Side-chain edits in a minibinder against a Pseudomonas histidine kinase

The surface this binder covers on the Pseudomonas histidine kinase consists of two helical stretches and the loop between them. It presents a tryptophan and several leucines, together with acidic and other polar side chains.

The target sequence, possibly one domain of the kinase: MLNGKEWQQAHPDFFDESQLLLGTCQECLAHLEMISNDQDAVECLLGTLFKLSETADNALIPSTADFARQLRCMLSIDYPNLRLTDEALQTLENCLTLLAWQLELIDPHTGQLLLDDTEQKELLGQLAYTCGQEVSKPVQEQLRS

The starting design, a 91-residue minibinder: SAYIDQMQRAIDRLRELGEEEATAVVEDAKSLVESAGVPEASIRLIITLVTFLVNMAEAGNPELIRRIVRLLQRELAVERERDAAERRRRQ

Predicted starting complex, target first:
Amino acid sequence: MLNGKEWQQAHPDFFDESQLLLGTCQECLAHLEMISNDQDAVECLLGTLFKLSETADNALIPSTADFARQLRCMLSIDYPNLRLTDEALQTLENCLTLLAWQLELIDPHTGQLLLDDTEQKELLGQLAYTCGQEVSKPVQEQLRS
Amino acid sequence: SAYIDQMQRAIDRLRELGEEEATAVVEDAKSLVESAGVPEASIRLIITLVTFLVNMAEAGNPELIRRIVRLLQRELAVERERDAAERRRRQ
Repeated sequence: MLNGKEWQQAHPDFFDESQLLLGTCQECLAHLEMISNDQDAVECLLGTLFKLSETADNALIPSTADFARQLRCMLSIDYPNLRLTDEALQTLENCLTLLAWQLELIDPHTGQLLLDDTEQKELLGQLAYTCGQEVSKPVQEQLRS
Repeated sequence: SAYIDQMQRAIDRLRELGEEEATAVVEDAKSLVESAGVPEASIRLIITLVTFLVNMAEAGNPELIRRIVRLLQRELAVERERDAAERRRRQ
């Protein structure tokens, strides 16, 4: 009986809202690239990542919600003493680019993302390293293979 | 270098599959990586799209092929603008 667009019809505002939130994240990052350690830009980025994770949770897209949440968690560990190097800012820009691609590649019929999480895990590990944290879980899975 | 070899294998495969536009965009990506100072993390992002593109071409998913081509074109444009801006600052 259904016409194959069940997920999108149930979540009609998701794409527009997520694109707006992602654009705000990218604006905050652009400010941080121009003005190092702008506290207002950091707070905006953290708050917007939270909203993005909640938006994806409400749309039943756990992979996107988890990615946004993990980015926020890693940036929050040293807040308010967070100091983002140029390398960390570039890694974060790559994370936002991958998030943007994930949003564009979601199947509107099912809400599923066919792109695997290999690069997501790699980027999160790279971000954790530049922020002084070690990511252990993906290494364990690689060693078992 | 390993990334360049990987992109060449993708080009060969996409050409074999008859995906003319996809082949062209991966050729552009390879050329950019060879000629510009693209950061390694950006190269990995490009490779992520190239790998997914080959997978969708093999699966025969024309809508995702089209979307991935567009995303890759946009990423290459971003890298070209970044490179051009840096060249202008050095002048």

The binder meets this surface with helices 3 and 4, which lie across target W101 and L105 and reach target E104 and E119. Every gain, loss or lack of change described here is a computational estimate, and the structures are likewise computed rather than measured. Each step edits the template, meaning the best design so far, and is compared with it. Edits always name binder residues.

1. G37N replaces a loop glycine that has no steady contact with the target. Predicted binding is improved, and N37 joins the template. The asparagine makes no steady contact either, so the interface does not explain the gain; an effect on the binder's own loop is one possibility.

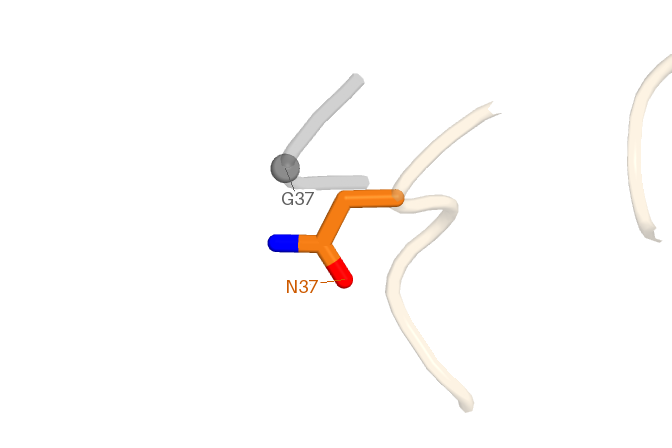
G37N, with the old residue gray and the new one orange; target residues, blue in the close-ups, are too distant to be drawn here. Only one of the repeated predictions is pictured each time, with dashes for its possible hydrogen bonds; the text counts only contacts that most of the models share.

2. R74F+R82K changes two arginines on helix 4: R74 forms a salt bridge with target E104, while R82 only grazes target Q90. The pair is predicted to weaken binding greatly and is dropped. F74 finds no steady partner, and K82 still just brushes Q90. Losing the salt bridge is the likely cost, despite new contacts from binder L45 to target E119 and binder E75 to target W101, but the edits are not separated.

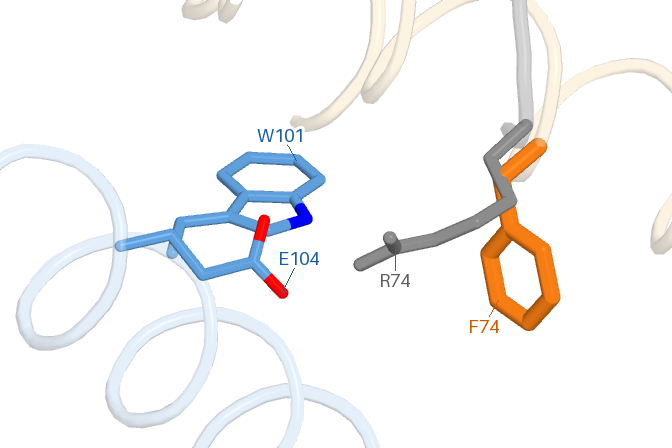
R74F beside target W101 and E104.

3. T48K+F52H alters helix 3, where T48 rests against target E119 and F52 against target L105, L114 and L115. Predicted binding is much weaker, so the template stays. The variant cannot be placed reliably on the target. A smaller, more polar ring probably suits three leucines poorly, though the long, charged lysine could also be responsible.

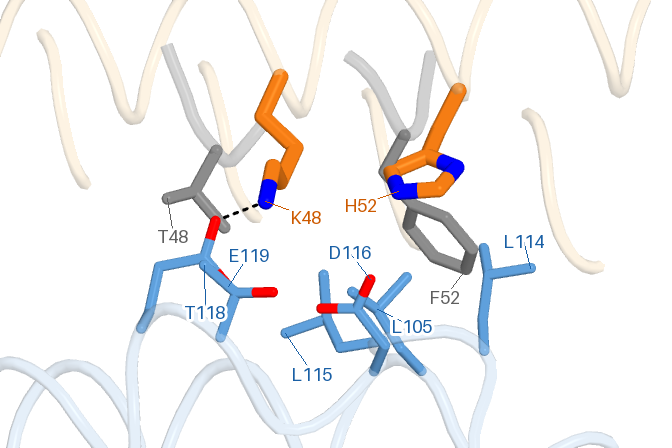
T48K+F52H with target L105, L114, L115 and E119 among the residues drawn.

4. E75V replaces a helix 4 glutamate that lies against target W101. Predicted binding is sharply reduced, and E75 is retained. No dependable binding geometry emerges. Valine is more hydrophobic, but it is also short and branched next to the backbone, so it may fail to reach the tryptophan ring while fitting the helix less well.

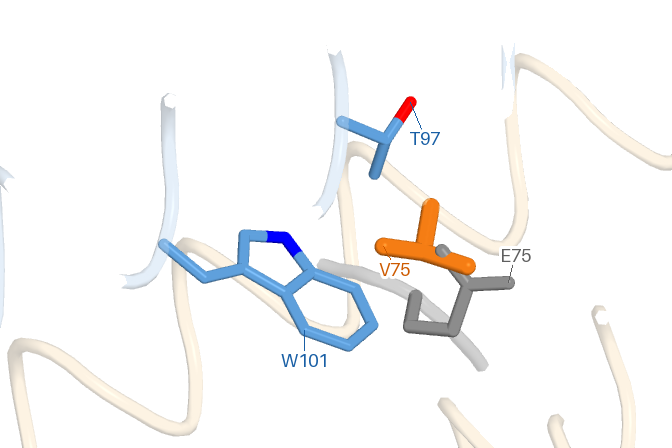
E75V near target T97 and W101.

5. E34Q+M56A pairs a helix 2 position that has no steady target contact with a helix 3 methionine that touches target L114. The combination is predicted to weaken binding substantially and is set aside. The binder's placement becomes uncertain. Removing the methionine's nonpolar cover over L114 is the more plausible cause, although E34Q cannot be excluded.

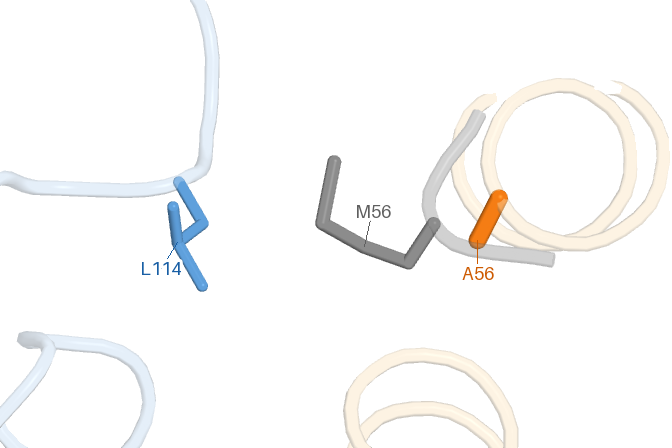
M56A next to target L114.

6. I68A shortens a helix 4 isoleucine that only skims target L105. Predicted binding is much stronger, and A68 enters the template. The alanine also has just a marginal contact, but other residues shift: binder R44 now packs against target E119, binder T48 moves from E119 to target L115, and binder R67 loses a hydrogen bond to the backbone of target I106. Less bulk here may let the helices settle better onto the target.

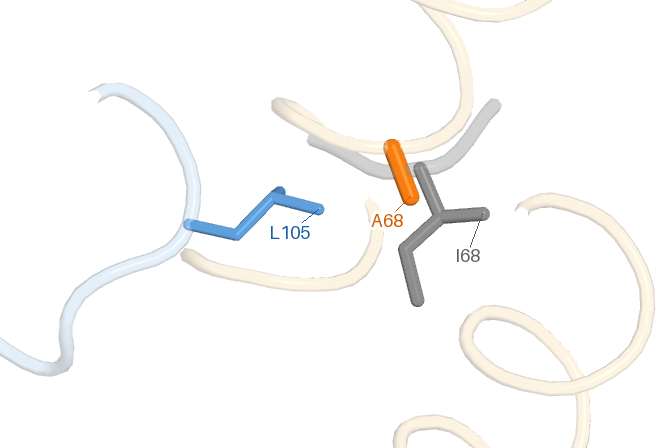
I68A alongside target L105.

7. L45V+M56F edits two helix 3 residues, L45 against target N94 and W101, and M56 against target L114. Predicted binding is greatly reduced, and neither edit is kept. There is no trustworthy model of the complex to inspect. Both replacements are hydrophobic, which suggests a problem of shape: valine may be too short, the phenyl ring too rigid, or both.

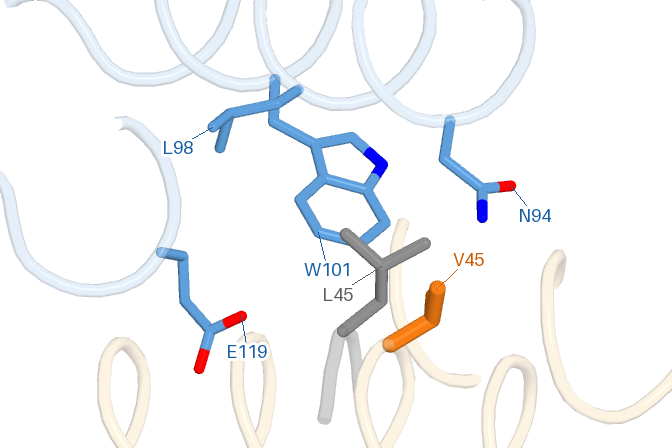
L45V among target N94, L98, W101 and E119.

8. L71I swaps in an isomer for the helix 4 leucine that contacts target W101, E104 and L105. Predicted binding is essentially unchanged, so the template keeps leucine. I71 reaches the same three residues, and binder L45 adds a contact with target L98. The site appears to accept either branched side chain of this size.

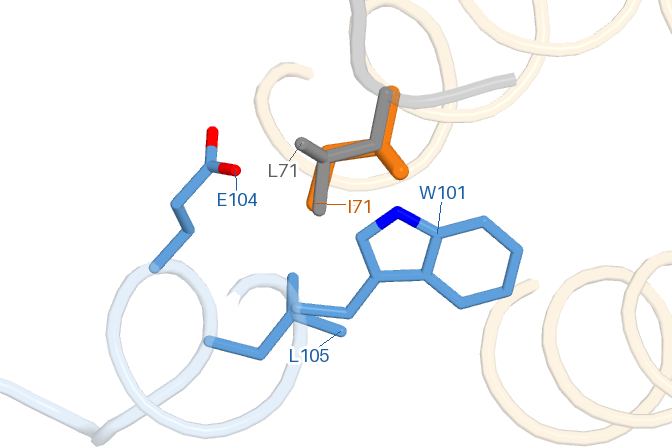
L71I facing target W101, E104 and L105.

9. L45Y+L49K replaces two helix 3 leucines that both touch target W101, with L45 also meeting target N94. Predicted binding is far weaker, and the leucines stay. Y45 turns toward target E119 and E122, hydrogen bonding to the latter, while K49 keeps W101 and forms a salt bridge with E119. Binder R44 gives up target E119 and Q126 to pair with E122. The new polar contacts seem to come at the expense of a better arrangement.

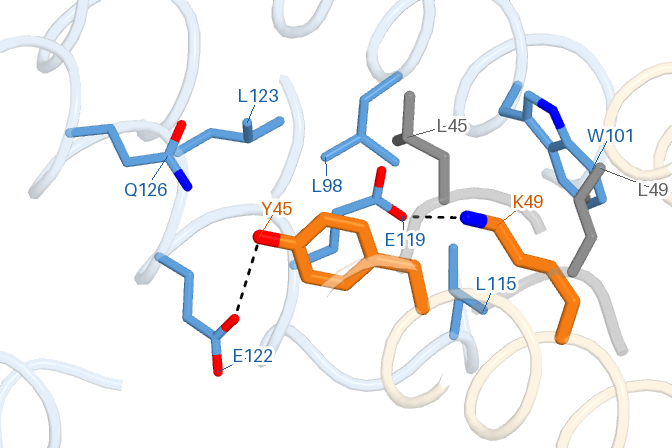
L45Y+L49K with target residues including W101, E119, E122 and Q126.

10. L45Y+L49F puts aromatic rings in place of the same two leucines on target W101. This is predicted to weaken binding severely, and the template is kept. No reliable pose is obtained. Two larger rings could crowd the tryptophan, but Y45 is shared with step 9, so the effect of changing L49 alone remains unknown.

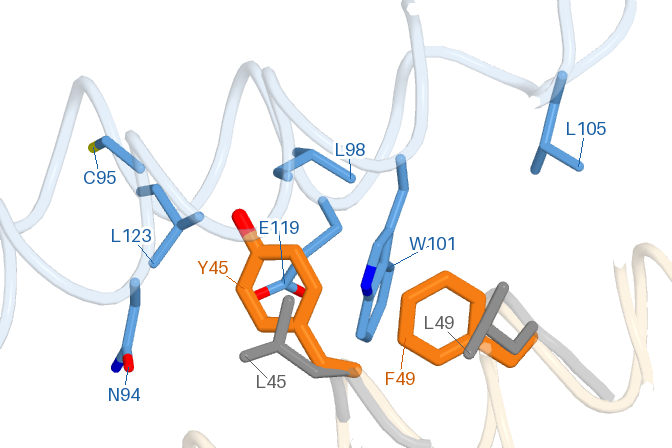
L45Y+L49F laid onto the template's pose, near target N94, L98, W101 and E119.

11. R44Q replaces the helix 3 arginine that lies along target E119, forms a salt bridge with it and hydrogen bonds to target Q126. Predicted binding is much reduced, so R44 remains. Q44 makes only a hydrogen bond to target E122. The shorter, neutral amide probably lacks both the reach and the charge that suit this acidic patch.

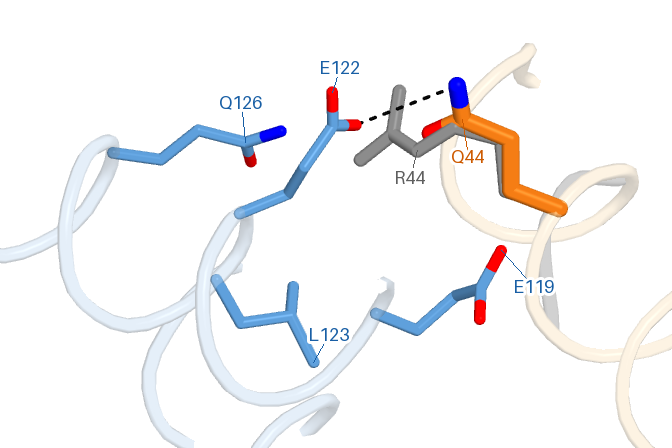
R44Q with target E119, E122, L123 and Q126.

12. L64Q places an amide on helix 4 where leucine touches target L105 and D107. Predicted binding is about the same, and the edit is not adopted. Q64 hydrogen bonds to the backbone of L105, and binder R67 regains its bond to the backbone of target I106. These polar contacts may offset the lost packing.

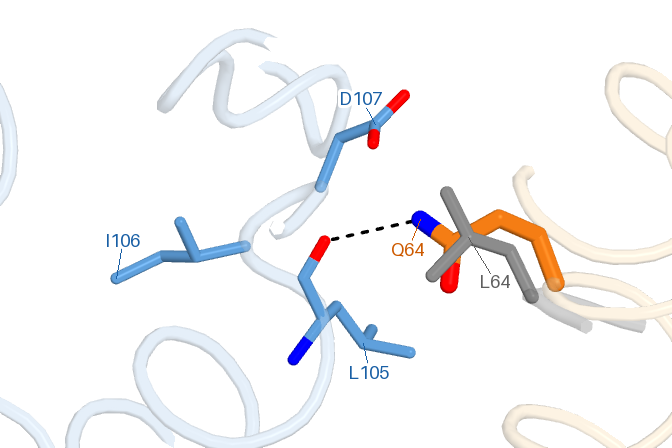
L64Q beside target L105, I106 and D107.

13. L71M returns to the leucine lying against target W101, E104 and L105. The edit is predicted to weaken binding considerably and is discarded. M71 touches the same residues, so the contacts do not account for the loss. A flexible, unbranched chain may fill the space less snugly than leucine or isoleucine, or cost more to hold in place.

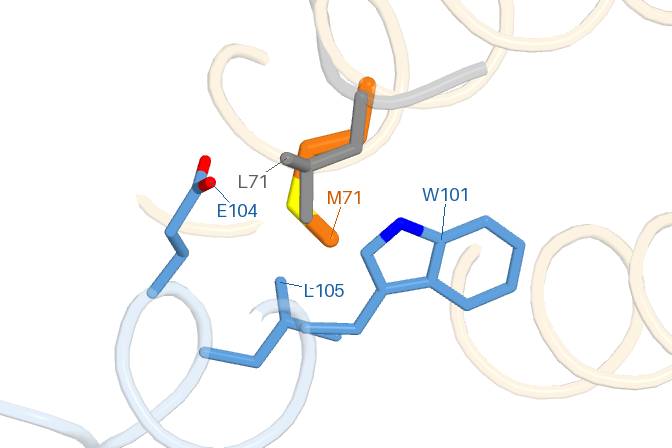
L71M with target W101, E104 and L105.

14. L45S substitutes a small polar residue for the leucine on target N94 and W101. Predicted binding is much weaker, leaving the template as it is. S45 still touches W101 but loses N94, and binder R44 loses its packing against target E119 and its hydrogen bond to target Q126. Leucine's bulk likely both covers the target and helps position the neighboring arginine.

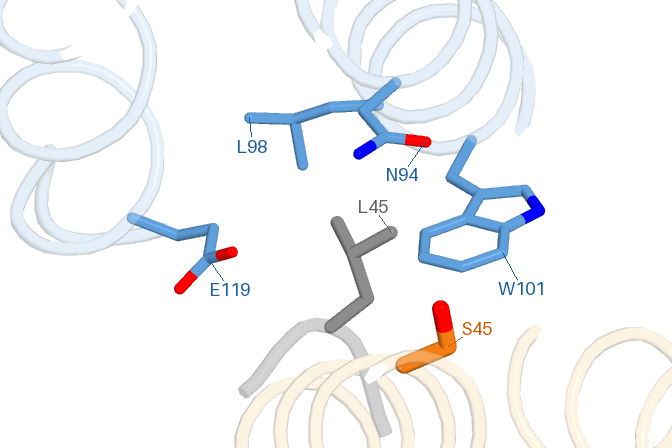
L45S near target N94, L98, W101 and E119.

15. F52Y+A68I adds a hydroxyl to the ring that meets target L105, L114 and L115, and restores isoleucine where alanine scarcely reaches L105. Predicted binding is sharply reduced, and both edits are dropped. I68 now presses on L105, while Y52 and binder M56 both lose L114. Binder T48 slips from L115 back to target E119, and binder R44 loses target Q126. Reversing step 6 probably explains at least part of this, so tyrosine's share is unclear.

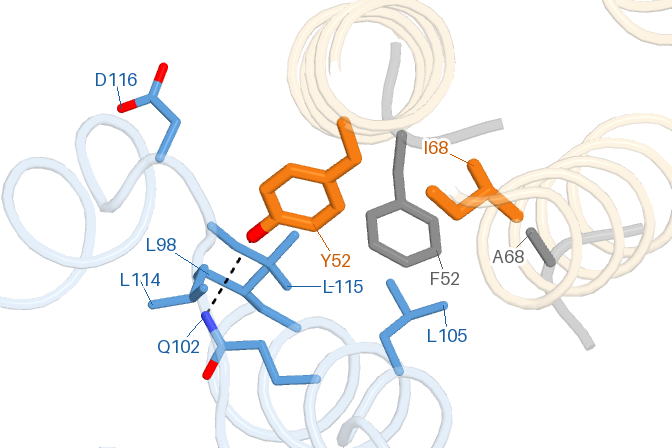
F52Y+A68I with target residues including L105, L114 and L115.

16. E75F+R82K changes the helix 4 glutamate resting on target W101 and the arginine that grazes target Q90. The pair is predicted to strengthen binding, and both edits join the template. F75 packs against target T97 as well as W101, and K82 forms a salt bridge with target E93. A broad ring plausibly offers the reach that valine lacks in step 4, but either edit could supply the gain.

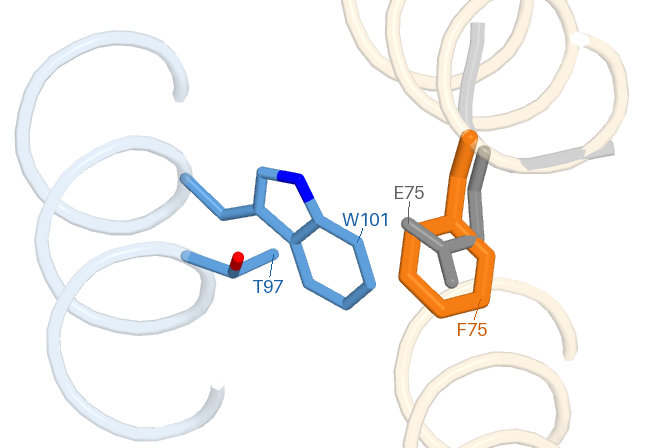
E75F beside target T97 and W101.

17. R67V+L71I edits helix 4, where R67 hydrogen bonds to the backbone of target E104 and I106, and L71 touches target W101, E104 and L105. Predicted binding is roughly unchanged, so the template stands. V67 packs against E104 and L105, I71 keeps the leucine's partners, and binder K82 loses its salt bridge to target E93. New packing may compensate, or those polar contacts may contribute little.

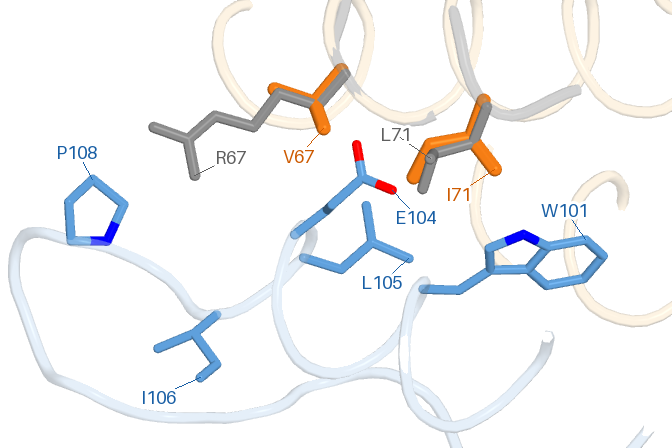
R67V+L71I with target W101, E104, L105, I106 and P108.

18. L71I is made alone, now in the template carrying F75 and K82, where L71 still contacts target W101, E104 and L105. Predicted binding is again effectively unchanged, and leucine stays. Isoleucine preserves those contacts. Taken with step 17, this suggests that R67V is also close to neutral, at least alongside I71.

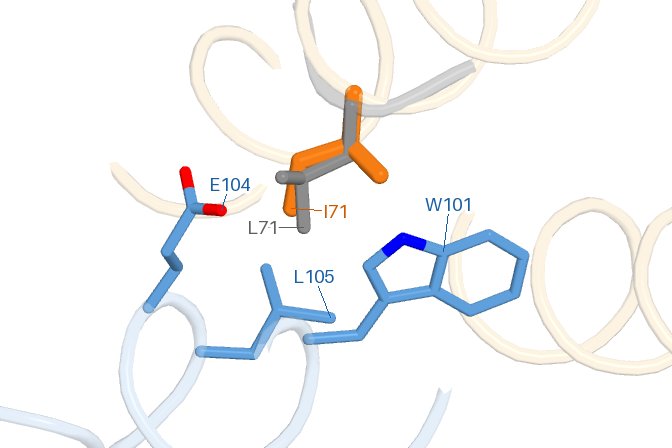
L71I next to target W101, E104 and L105.

19. R70K+L71I combines the same swap over target W101, E104 and L105 with an edit to a helix 4 arginine that has no steady target contact. Predicted binding stays about level, and neither edit is carried forward. K70 has no steady partner either, and I71 keeps the usual ones, as might be expected when charge and nonpolar volume are conserved.

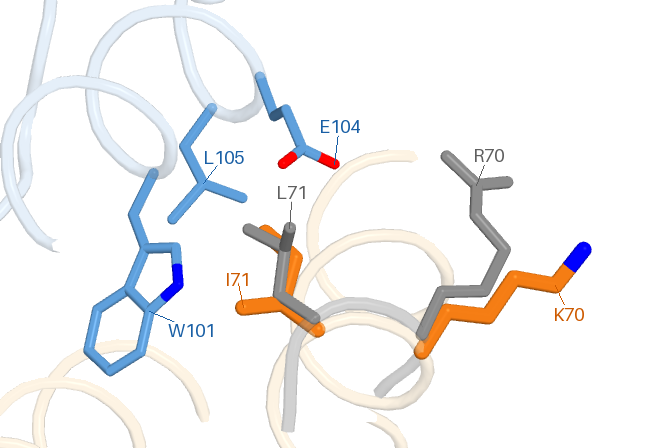
R70K+L71I with target W101, E104 and L105.

The best design overall is the template from step 16, which carries G37N+I68A+E75F+R82K. Its predicted binding is much stronger than that of the start, and its interface is modelled with confidence.

Its sequence: SAYIDQMQRAIDRLRELGEEEATAVVEDAKSLVESANVPEASIRLIITLVTFLVNMAEAGNPELIRRAVRLLQRFLAVEREKDAAERRRRQ

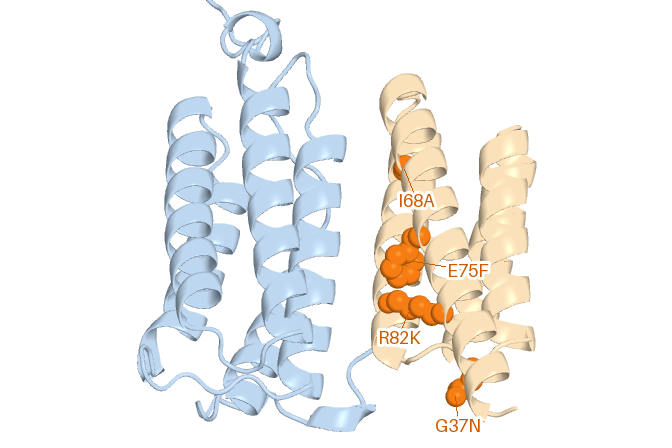
The whole final complex, with the target pale blue, the binder pale orange and the side chains that differ from the start as orange spheres.

Against this target, the predictions favor closely fitted nonpolar side chains over W101, L105, L114 and L115. On binder helix 3, that means leucine at 45, along with L49, F52 and M56, although those three are only changed in pairs. On helix 4, they favor leucine or isoleucine at 71 and a small alanine at 68. F75 over target T97 and W101 is favored together with K82 near target E93, and N37 helps from a loop without any steady contact.

The target's acidic residues call for positive partners, most clearly binder R44 at target E119. Binder R74 is also prudent to keep, though the evidence comes from a paired edit and its salt bridge is not among the final contacts. Binder positions 64, 67 and 70 tolerate the replacements tried.

The predictions disfavor glutamine at binder position 44, serine at 45, methionine at 71 and valine at 75. They also argue against restoring bulk at 68, or replacing the L45 and L49 pair with larger rings or a ring and a charge.